# Design review: a minibinder against a Colwellia PepSY domain-containing protein

The target is a PepSY domain-containing protein from unclassified Colwellia.

Target sequence: MKRLNLLTSLSSLKSVALVTLLTVGTISASWAGSNKQELAITKSIIEKSGITAQHTIKQVQQDYNGIIYSYELDDEEGVYYHEVKLIDIEADKKIKLTISIQDGSIVNEEKSRLFSWFSEDDRIVTAKKLAKMDYSMLNAIDAINLDLSSLLTEIEVEDKQGILFFELETISAKGKKDWLVDINNNQLIPVFKK

Starting minibinder sequence: NLKKIRAKIKKAISRGLPNIDGEELEDIVEYFEDKVEKGLENADEENEEEVEEIVEKVMKEVGKYIIIYEYKEEEEKEKK

Folding the sequences together gives this model.
Amino acid sequence: MKRLNLLTSLSSLKSVALVTLLTVGTISASWAGSNKQELAITKSIIEKSGITAQHTIKQVQQDYNGIIYSYELDDEEGVYYHEVKLIDIEADKKIKLTISIQDGSIVNEEKSRLFSWFSEDDRIVTAKKLAKMDYSMLNAIDAINLDLSSLLTEIEVEDKQGILFFELETISAKGKKDWLVDINNNQLIPVFKK
Amino acid sequence: NLKKIRAKIKKAISRGLPNIDGEELEDIVEYFEDKVEKGLENADEENEEEVEEIVEKVMKEVGKYIIIYEYKEEEEKEKK
């Protein structure tokens, strides 16, 4: 029974993804355009479903104890998912969630122990620092005042020489844009790169 | 007096980012100069201590920006 439910869920997602991918591939057989067309179709799916990055992050914050430190709109063979990473210090867990952009269901959940006695991933070290602060990924999303025409694709917490910040990536018709939000004062750090 | 502050900002950024493009340098300098101007709108400009506090806060932000800029430069070199 559990295997059949998993296979049915995966088959359903692959079927939708195959139709979406074929449509994108047929229309956008251009050089760099296939990735842009896949993201445009993904954006349309998210707009219809209402399962945005913000919605997903908010739901995970409500359903899970701990702190979210990473978000990515990531693909597996052209099918896009919300990927959310969090730590729960009290439960000694790090958790990676793969969430459907179509219905918000958890497609995959990976849990492992947070504790490590040798060299830890810098991202986890930074996430533990974030967990001690009264600041969340949703605060950073609010700080960039995202345009409705833009798609959130990546959010990461960073620590550079004691400066804690969120780095956000958005994509729109104008291209990719990076945003930096200082966690200590909730202000944008300017990005002038061309 | 804003001329001196602008020169201080430009000097700090040029020292911290010696390879920065001149056009990009001017954009960054203008951004921090504008922050100083906005801080001074709410201050008694005859109060030297208040003015110096505003300038010091902005110069701390300049220092943070230099660190972040170098991080973004290194990130791009790694070619995701």
């Amino acid at each position: 029974m559990k295997r059949l439910n998993l296979l049915t869920s995966l088959s359903s997602l692959k079927s939708v993804a195959l139709v979406t991918l074929l449509t994108v591939g047929t229309i956008s057989a251009s050089w760099a355009g296939s990735n842009k067309q896949e993201l445009a179709i993904t954006k349309s799916i998210i707009e219809k479903s209402g399962i945005t990055a913000q919605h997903t992050i908010k739901q995970v914050q409500q359903d899970y104890n701990g702190i979210i430190y990473s978000y990515e709109l990531d693909d597996e063979e052209g099918v896009y998912y919300h990927e959310v990473k969090l730590i729960d210090i009290e439960a000694d867990k790090k958790i990676k969630l793969t969430i459907s952009i179509q219905d918000g269901s958890i497609v995959n959940e990976e849990k492992s122990r947070l504790f490590s006695w040798f060299s830890e991933d810098d991202r986890i070290v930074t996430a533990k620092k974030l967990a001690k602060m009264d600041y969340s990924m949703l605060n950073a999303i609010d700080a960039i005042n995202l345009d409705l025409s833009s798609l959130l694709t990546e959010i990461e917490v960073e620590d550079k020489q004691g400066i804690l910040f969120f780095e956000l990536e958005t994509i729109s018709a104008k291209g990719k844009k990076d945003w930096l939000v200082d966690i200590n004062n909730n202000q944008l750090i300017p990005v002038f790169k061309k | 007096n804003l001329k001196k502050i602008r020169a201080k900002i430009k000097k700090a950024i040029s020292r911290g980012l010696p390879n920065i493009d001149g056009e990009e340098l001017e954009d960054i300098v203008e951004y921090f100069e504008d922050k100083v101007e906005k801080g001074l709108e709410n201050a008694d400009e005859e109060n030297e201590e208040e003015v110096e506090e505003i300038v010091e806060k902005v110069m701390k932000e300049v220092g943070k920006y230099i660190i972040i800029y170098e991080y973004k430069e290194e990130e791009e070199k790694e070619k995701k």

All structures and shifts in binding described here are computed predictions, and none has been checked by experiment.

## Round 1: E73->K

E73->K, in helix 3 of the binder, leaves expected binding about the same. The edit reverses a charge, but neither version docks in a reliable position, so there are no contacts to compare. The starting design remains the parent sequence.

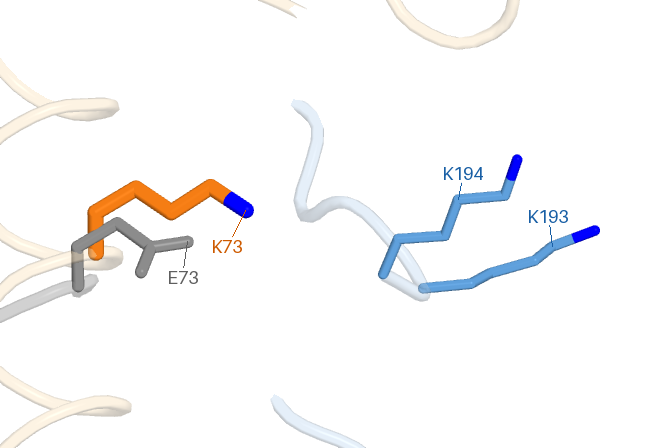
E73->K is shown with target K193 and K194, with the old side chain in gray, the new one in orange and target residues in blue. Only one of the repeated predictions is pictured each time, with dashes for its possible hydrogen bonds; the text goes by what most predictions agree on, which may be fewer bonds.

## Round 2: K64->L and Y71->D

With K64->L and Y71->D in helix 3, the design is expected to be a weaker binder. A positive charge and an aromatic ring give way to an aliphatic group and an acid. With no trustworthy model of the complex, the loss cannot be traced to either edit, and both are dropped.

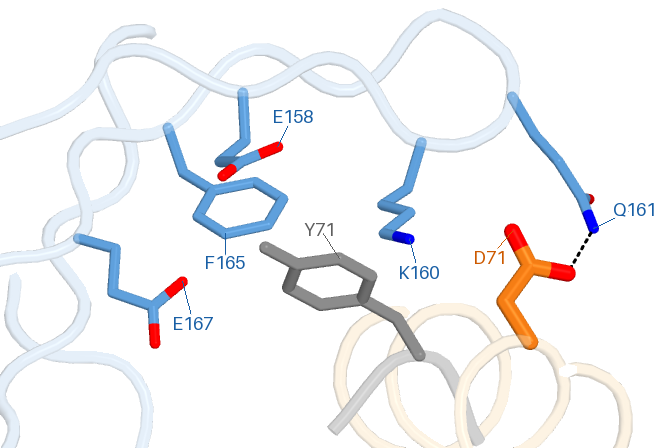
Y71->D is shown with target E158, K160, Q161, F165 and E167.

## Round 3: Y31->F and Y71->E

Pairing Y31->F in helix 2 with Y71->E in helix 3 is expected to give a weaker binder. Its placement on the target is uncertain. An acid at binder position 71 again accompanies a loss, although removing the hydroxyl at position 31 could also be responsible. Neither edit is kept.

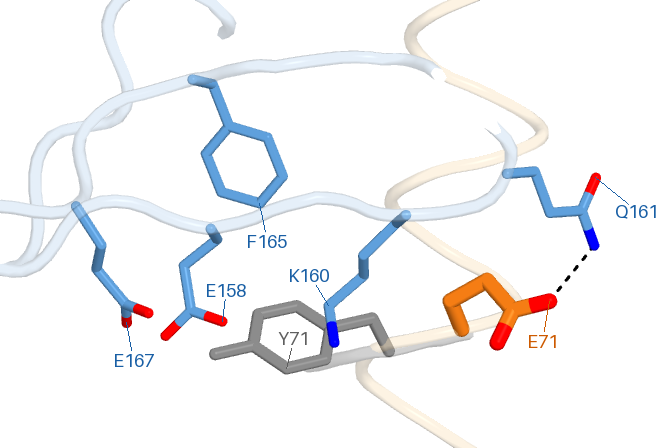
Y71->E appears alongside target E158, K160, Q161, F165 and E167.

## Round 4: I67->L and K72->E

This round makes I67->L and K72->E in helix 3, and a weaker binder is expected. One edit moves a side-chain branch and the other reverses a charge. There is no dependable binding geometry to show which matters, and the parent sequence stands.

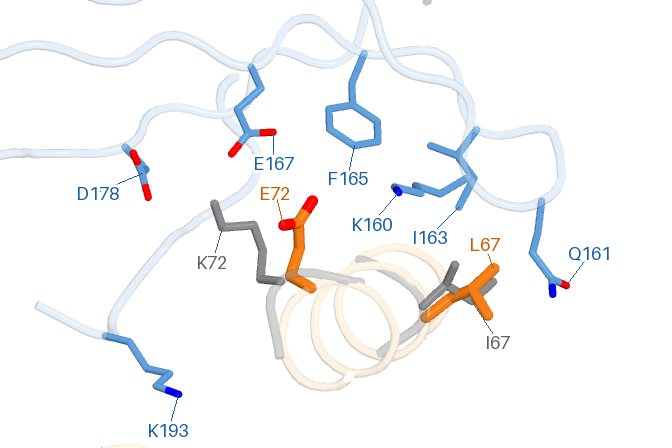
K72->E and I67->L are shown with target K160, Q161, I163, F165, E167, D178 and K193.

## Round 5: K8->R

After K8->R in helix 1, the design is expected to bind about as well as the parent sequence. The positive charge is preserved, and the binding mode remains unresolved. The edit is not carried forward.

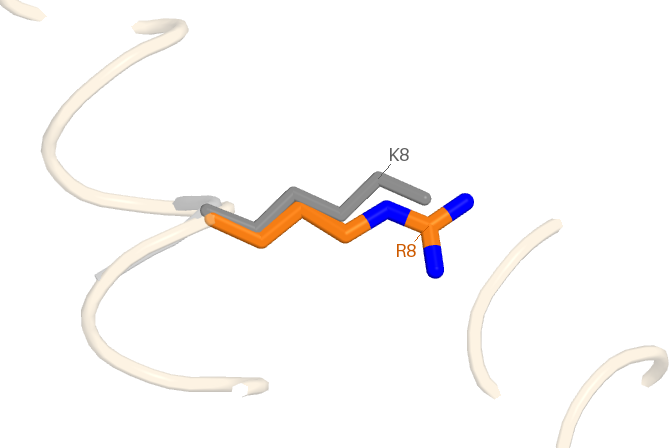
K8->R is shown with the old binder laid onto the new pose, and no target residue is near enough to draw.

## Round 6: I67->L

On its own, I67->L in helix 3 is expected to make a weaker binder. The two residues are similarly hydrophobic, so the shape of isoleucine may be what counts, though no reliable contacts confirm this. The edit could also account for some of the loss in round 4. The binder keeps I67.

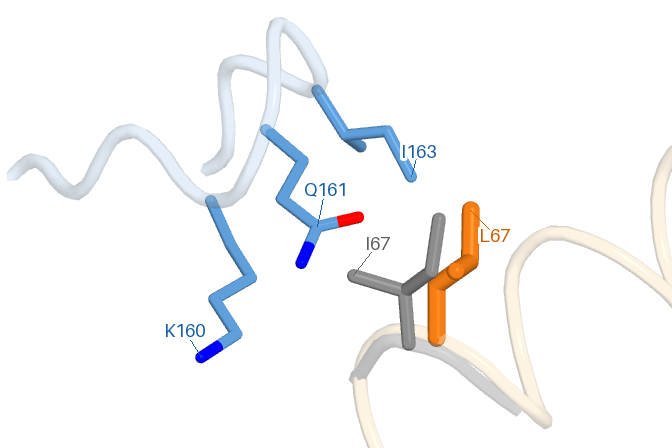
I67->L is shown beside target K160, Q161 and I163.

## Round 7: K11->R

Little change in binding is expected from K11->R in helix 1. This exchange of one basic residue for another leaves the binder without a well-defined place on the target. The parent sequence is still the starting design.

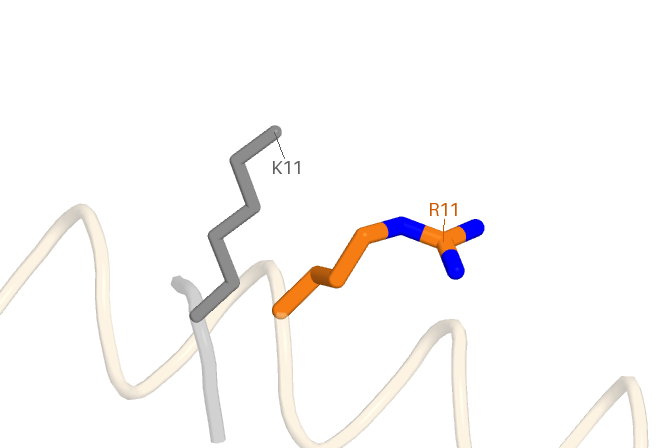
K11->R is shown with no target residue close enough to include.

## Round 8: Y65->F and E75->R

Together, Y65->F and E75->R in helix 3 are expected to make a stronger binder. For the first time, the complex is modelled with confidence. Binder F65 rests against target P190 and F192, a nonpolar stretch of loop that plausibly suits a ring without a hydroxyl.

Binder R75 forms a salt bridge with E167 on a target strand, where the former glutamate would have offered a like charge. Both edits make chemical sense, and this round cannot divide the credit. Both enter the parent sequence.

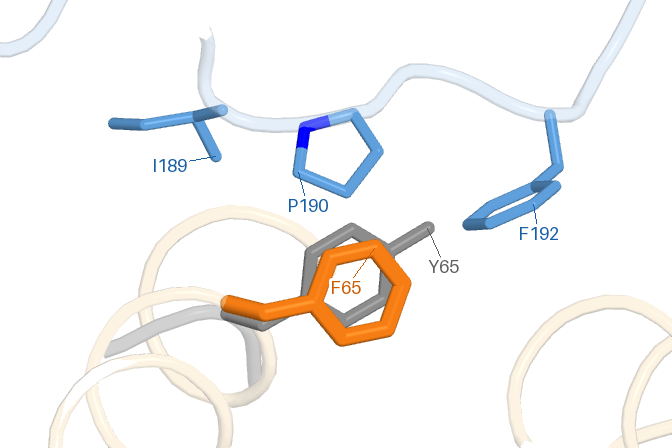
Y65->F is shown with target I189, P190 and F192.

## Round 9: Y31->F

The variant with Y31->F alone, in helix 2, is expected to be a weaker binder. In the parent sequence, Y31 lies against target P190 and F192. Without its hydroxyl, the binder no longer docks reliably. Phenylalanine could in principle pack the same way, and no hydrogen bond from Y31 to the target is seen, so the contacts do not explain the loss. Y31 stays.

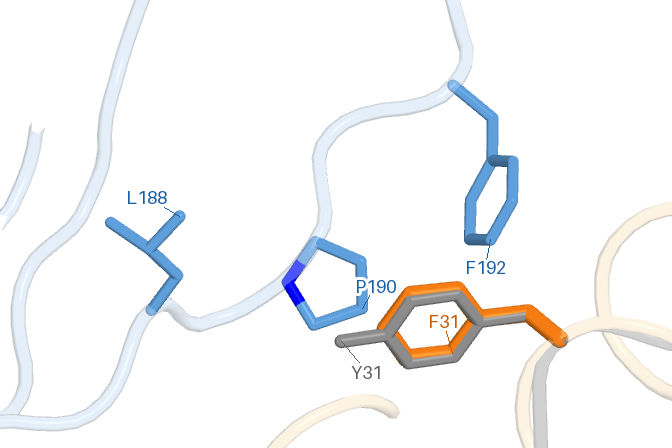
Y31->F is shown with target L188, P190 and F192, with the variant laid onto the earlier design's pose.

## Round 10: I68->V and K72->R

A stronger binder is expected when helix 3 takes I68->V and K72->R. Binder I68 touches target I163, F165 and I189, and the smaller valine keeps I163 and F165. Binder R72 retains the lysine's salt bridges to target E167 and D178 and also leans on target L180. Nearby, binder Y71 gains packing against target E158.

Arginine's broad, flat guanidinium group may help by combining charge pairing with packing, while valine may let the helix settle differently. Neither effect is isolated, and both edits are carried forward.

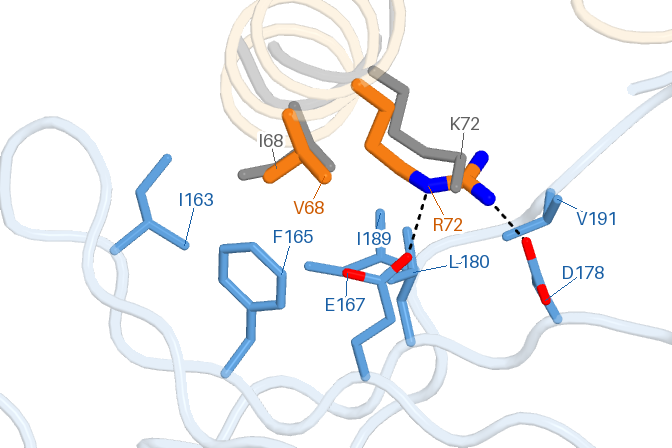
K72->R and I68->V are shown with target I163, F165, E167, D178, L180, I189 and V191.

## Round 11: V68->I and Y71->E

Combining V68->I with Y71->E in helix 3 is expected to yield a weaker binder. Binder I68 regains target I189, but position 71 gives up much of its footprint. Y71 hydrogen-bonds to target E158 and packs against E158, K160 and F165, whereas glutamate keeps only K160 and finds a hydrogen bond to target Q161. Binder R72 also loses touch with target L180.

The missing ring is a likely cause, consistent with the losses that accompany acids at position 71 in rounds 2 and 3, although each case includes a second edit. The parent sequence is unchanged.

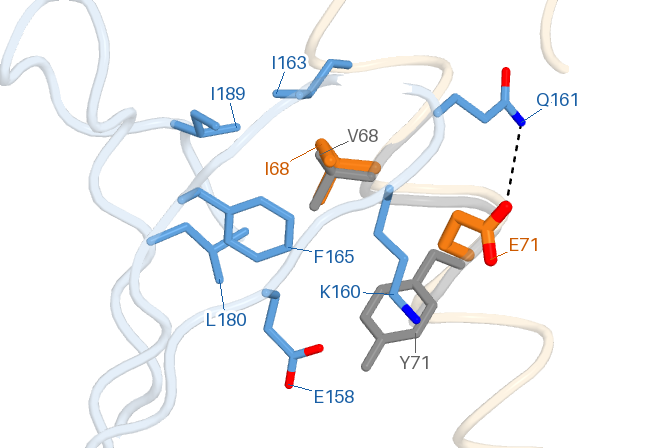
V68->I and Y71->E are shown with target E158, K160, Q161, I163, F165, L180 and I189.

## Round 12: V68->I and R72->E

With V68->I and R72->E in helix 3, the design is expected to be a much weaker binder. Isoleucine again reaches target I189. Binder position 72, however, loses its salt bridges to target E167 and D178 and its packing on L180, and now holds a negative charge close to E167.

Turning attraction into repulsion is the most plausible explanation. Round 11 shares V68->I and suffers less, which also points to R72->E for the size of the drop. Both edits are discarded.

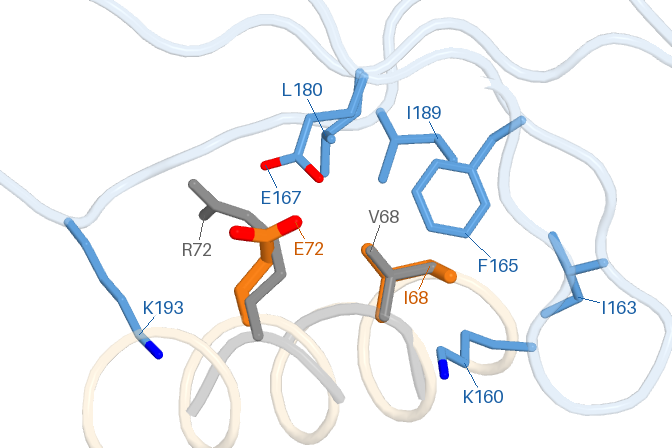
V68->I and R72->E are shown with target K160, I163, F165, E167, L180, I189 and K193.

## Round 13: E23->K

E23->K in helix 2 is expected to make neither a stronger nor a weaker binder. Binder E23 only grazes target K193, and the lysine has no lasting contact with the target. Charge seems to matter little at this edge of the interface. The parent sequence keeps E23.

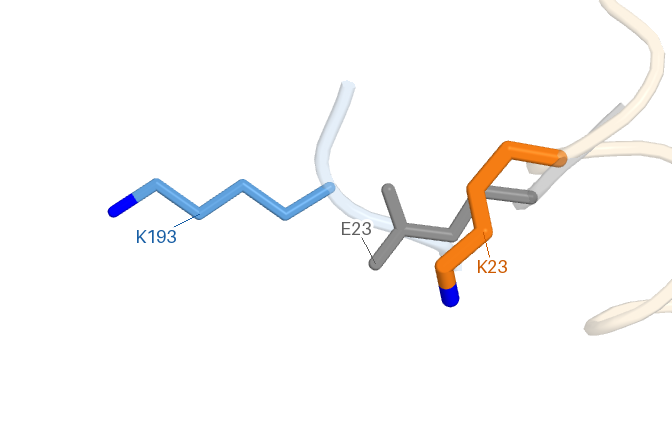
E23->K is shown with target K193.

## Round 14: Y31->L

The expected result of Y31->L in helix 2 is a much weaker binder. Leucine still meets target P190 and F192. Elsewhere, binder V68 gains packing on target L180 and binder R72 on target D178, while binder Y71 stops packing on target E158.

These shifts do not readily account for so large a loss. Taken with round 9, the result suggests that binder position 31 depends on both the ring and the hydroxyl of tyrosine. The edit is rejected.

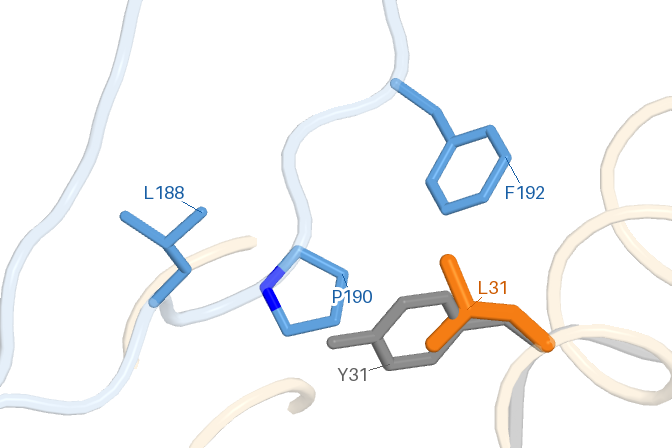
Y31->L appears with target L188, P190 and F192.

## Round 15: V68->L

Expected binding holds roughly level with V68->L in helix 3. Leucine keeps target I163 and F165 and adds I189. Binder Y71 shifts its hydrogen bond and packing from target E158 to E167, binder R72 loses its salt bridge to that same E167, and binder E61 comes near the like-charged target D182.

The extra hydrophobic contact may be offset by poorer charge pairing around it. V68 remains in the parent sequence.

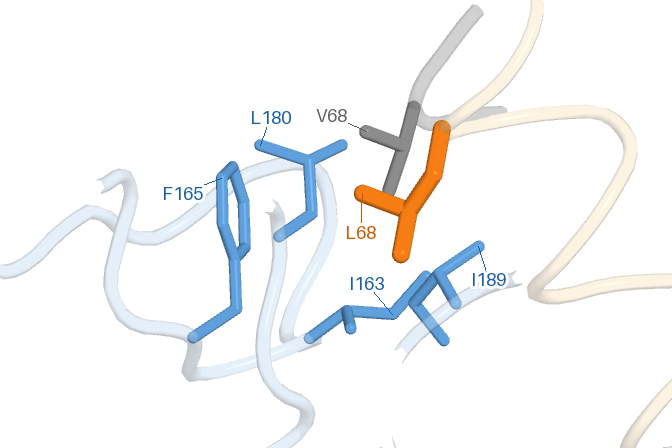
V68->L is shown with target I163, F165, L180 and I189.

## Round 16: Y71->W

The design carrying Y71->W in helix 3 is expected to be a stronger binder. Tryptophan gives up the tyrosine's hydrogen bond to target E158, but preserves packing on E158, K160 and F165 and extends it to E167. Binder R72 also gains packing against target D178.

The larger ring probably covers more of the target's strands, including the nonpolar stems of their charged side chains. Coverage appears to be worth more here than the hydrogen bond. W71 joins the parent sequence.

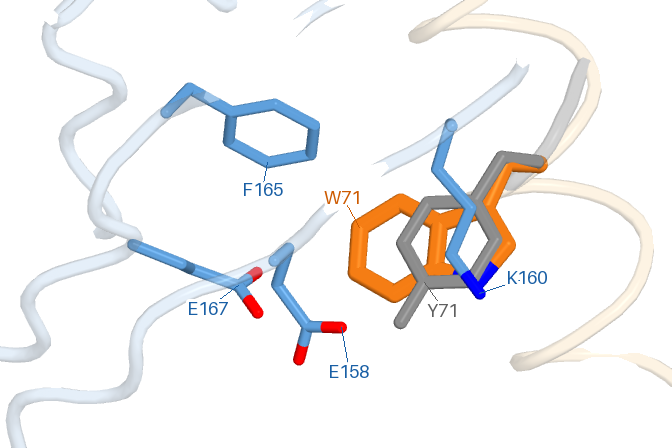
Y71->W is shown with target E158, K160, F165 and E167.

## Round 17: E24->L

This round places E24->L in helix 2, and a stronger binder is expected. The glutamate only brushes target F192 and K193, while leucine settles against F192. Binder R72 loses its packing on target D178 but keeps the salt bridge.

A nonpolar side chain likely helps bury the target's F192 ring, which binder Y31 and F65 already touch. L24 is carried forward.

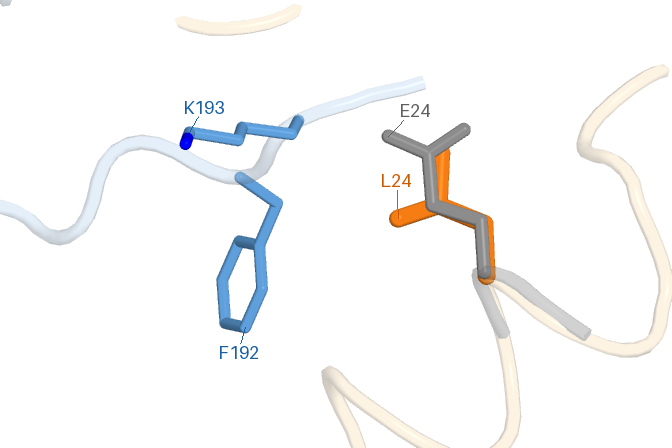
E24->L is shown beside target F192 and K193.

## Round 18: R75->E

R75->E restores the starting residue in helix 3 and is expected to produce a weaker binder. The salt bridge to target E167 disappears, and glutamate finds no stable partner on the target. Binder R72 also loses its packing on target L180. New packing between binder V68 and target I189, and a salt bridge from binder E76 to target K194, apparently do not compensate.

This single edit supports a contribution from R75 to the gain in round 8, though it leaves the share of F65 open. R75 is retained.

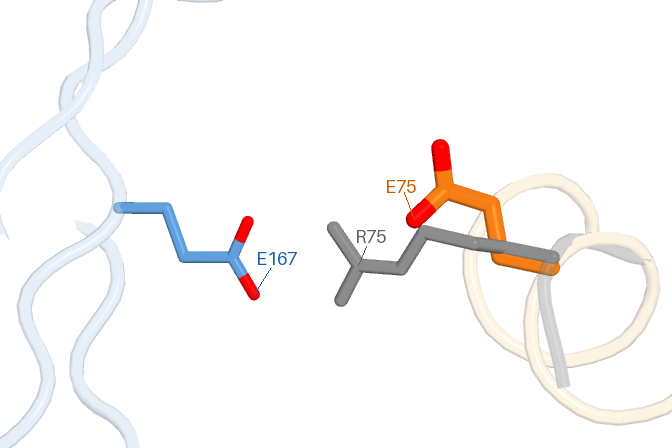
R75->E is shown with target E167.

## The final design and what the target favors

The best design is the one from round 17, which carries E24->L, Y65->F, I68->V, Y71->W, K72->R and E75->R. It is expected to be a much stronger binder than the starting design, and its interface is modelled with confidence.

Final sequence: NLKKIRAKIKKAISRGLPNIDGELLEDIVEYFEDKVEKGLENADEENEEEVEEIVEKVMKEVGKFIIVYEWREEREKEKK

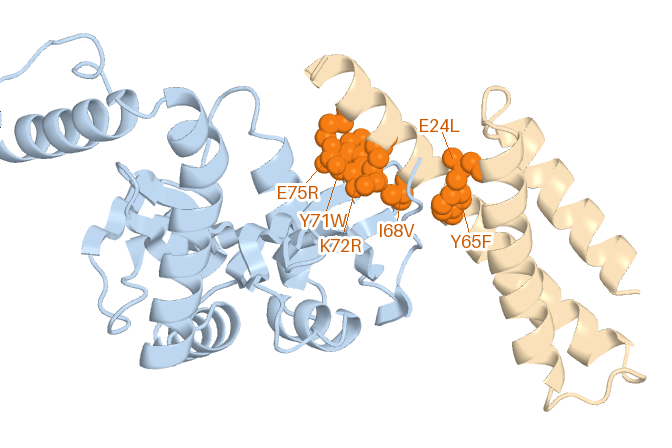
The whole final complex is shown with the target in pale blue, the binder in pale orange and the side chains that differ from the start as orange spheres.

The predictions favor positive charge on helix 3 facing the target's acidic strand residues: binder R72 pairs with target E167 and D178, and binder R75 with E167. Beside these, they favor a large aromatic residue at binder position 71, where tryptophan spans target E158, K160, F165 and E167. An aliphatic side chain at binder position 68 covers target I163 and F165, with valine and leucine about equal. Binder I67 lies on target K160, Q161 and I163, and fares better than leucine in the starting background.

On the target's P190 and F192 loop, the predictions favor a largely hydrophobic cluster of binder L24, Y31 and F65, with tyrosine specifically at position 31. Binder D27, I28 and F32 complete this patch but are untested. Salt bridges also link binder K64 to target D182 and binder E73 to target K194. Their value is unsettled, since both positions are edited only before a reliable complex emerges.

The predictions argue against replacing binder Y31 with phenylalanine or, especially, leucine. They also disfavor acids at binder positions 71, 72 and 75, with direct evidence at 75 and evidence from paired edits at 71 and 72.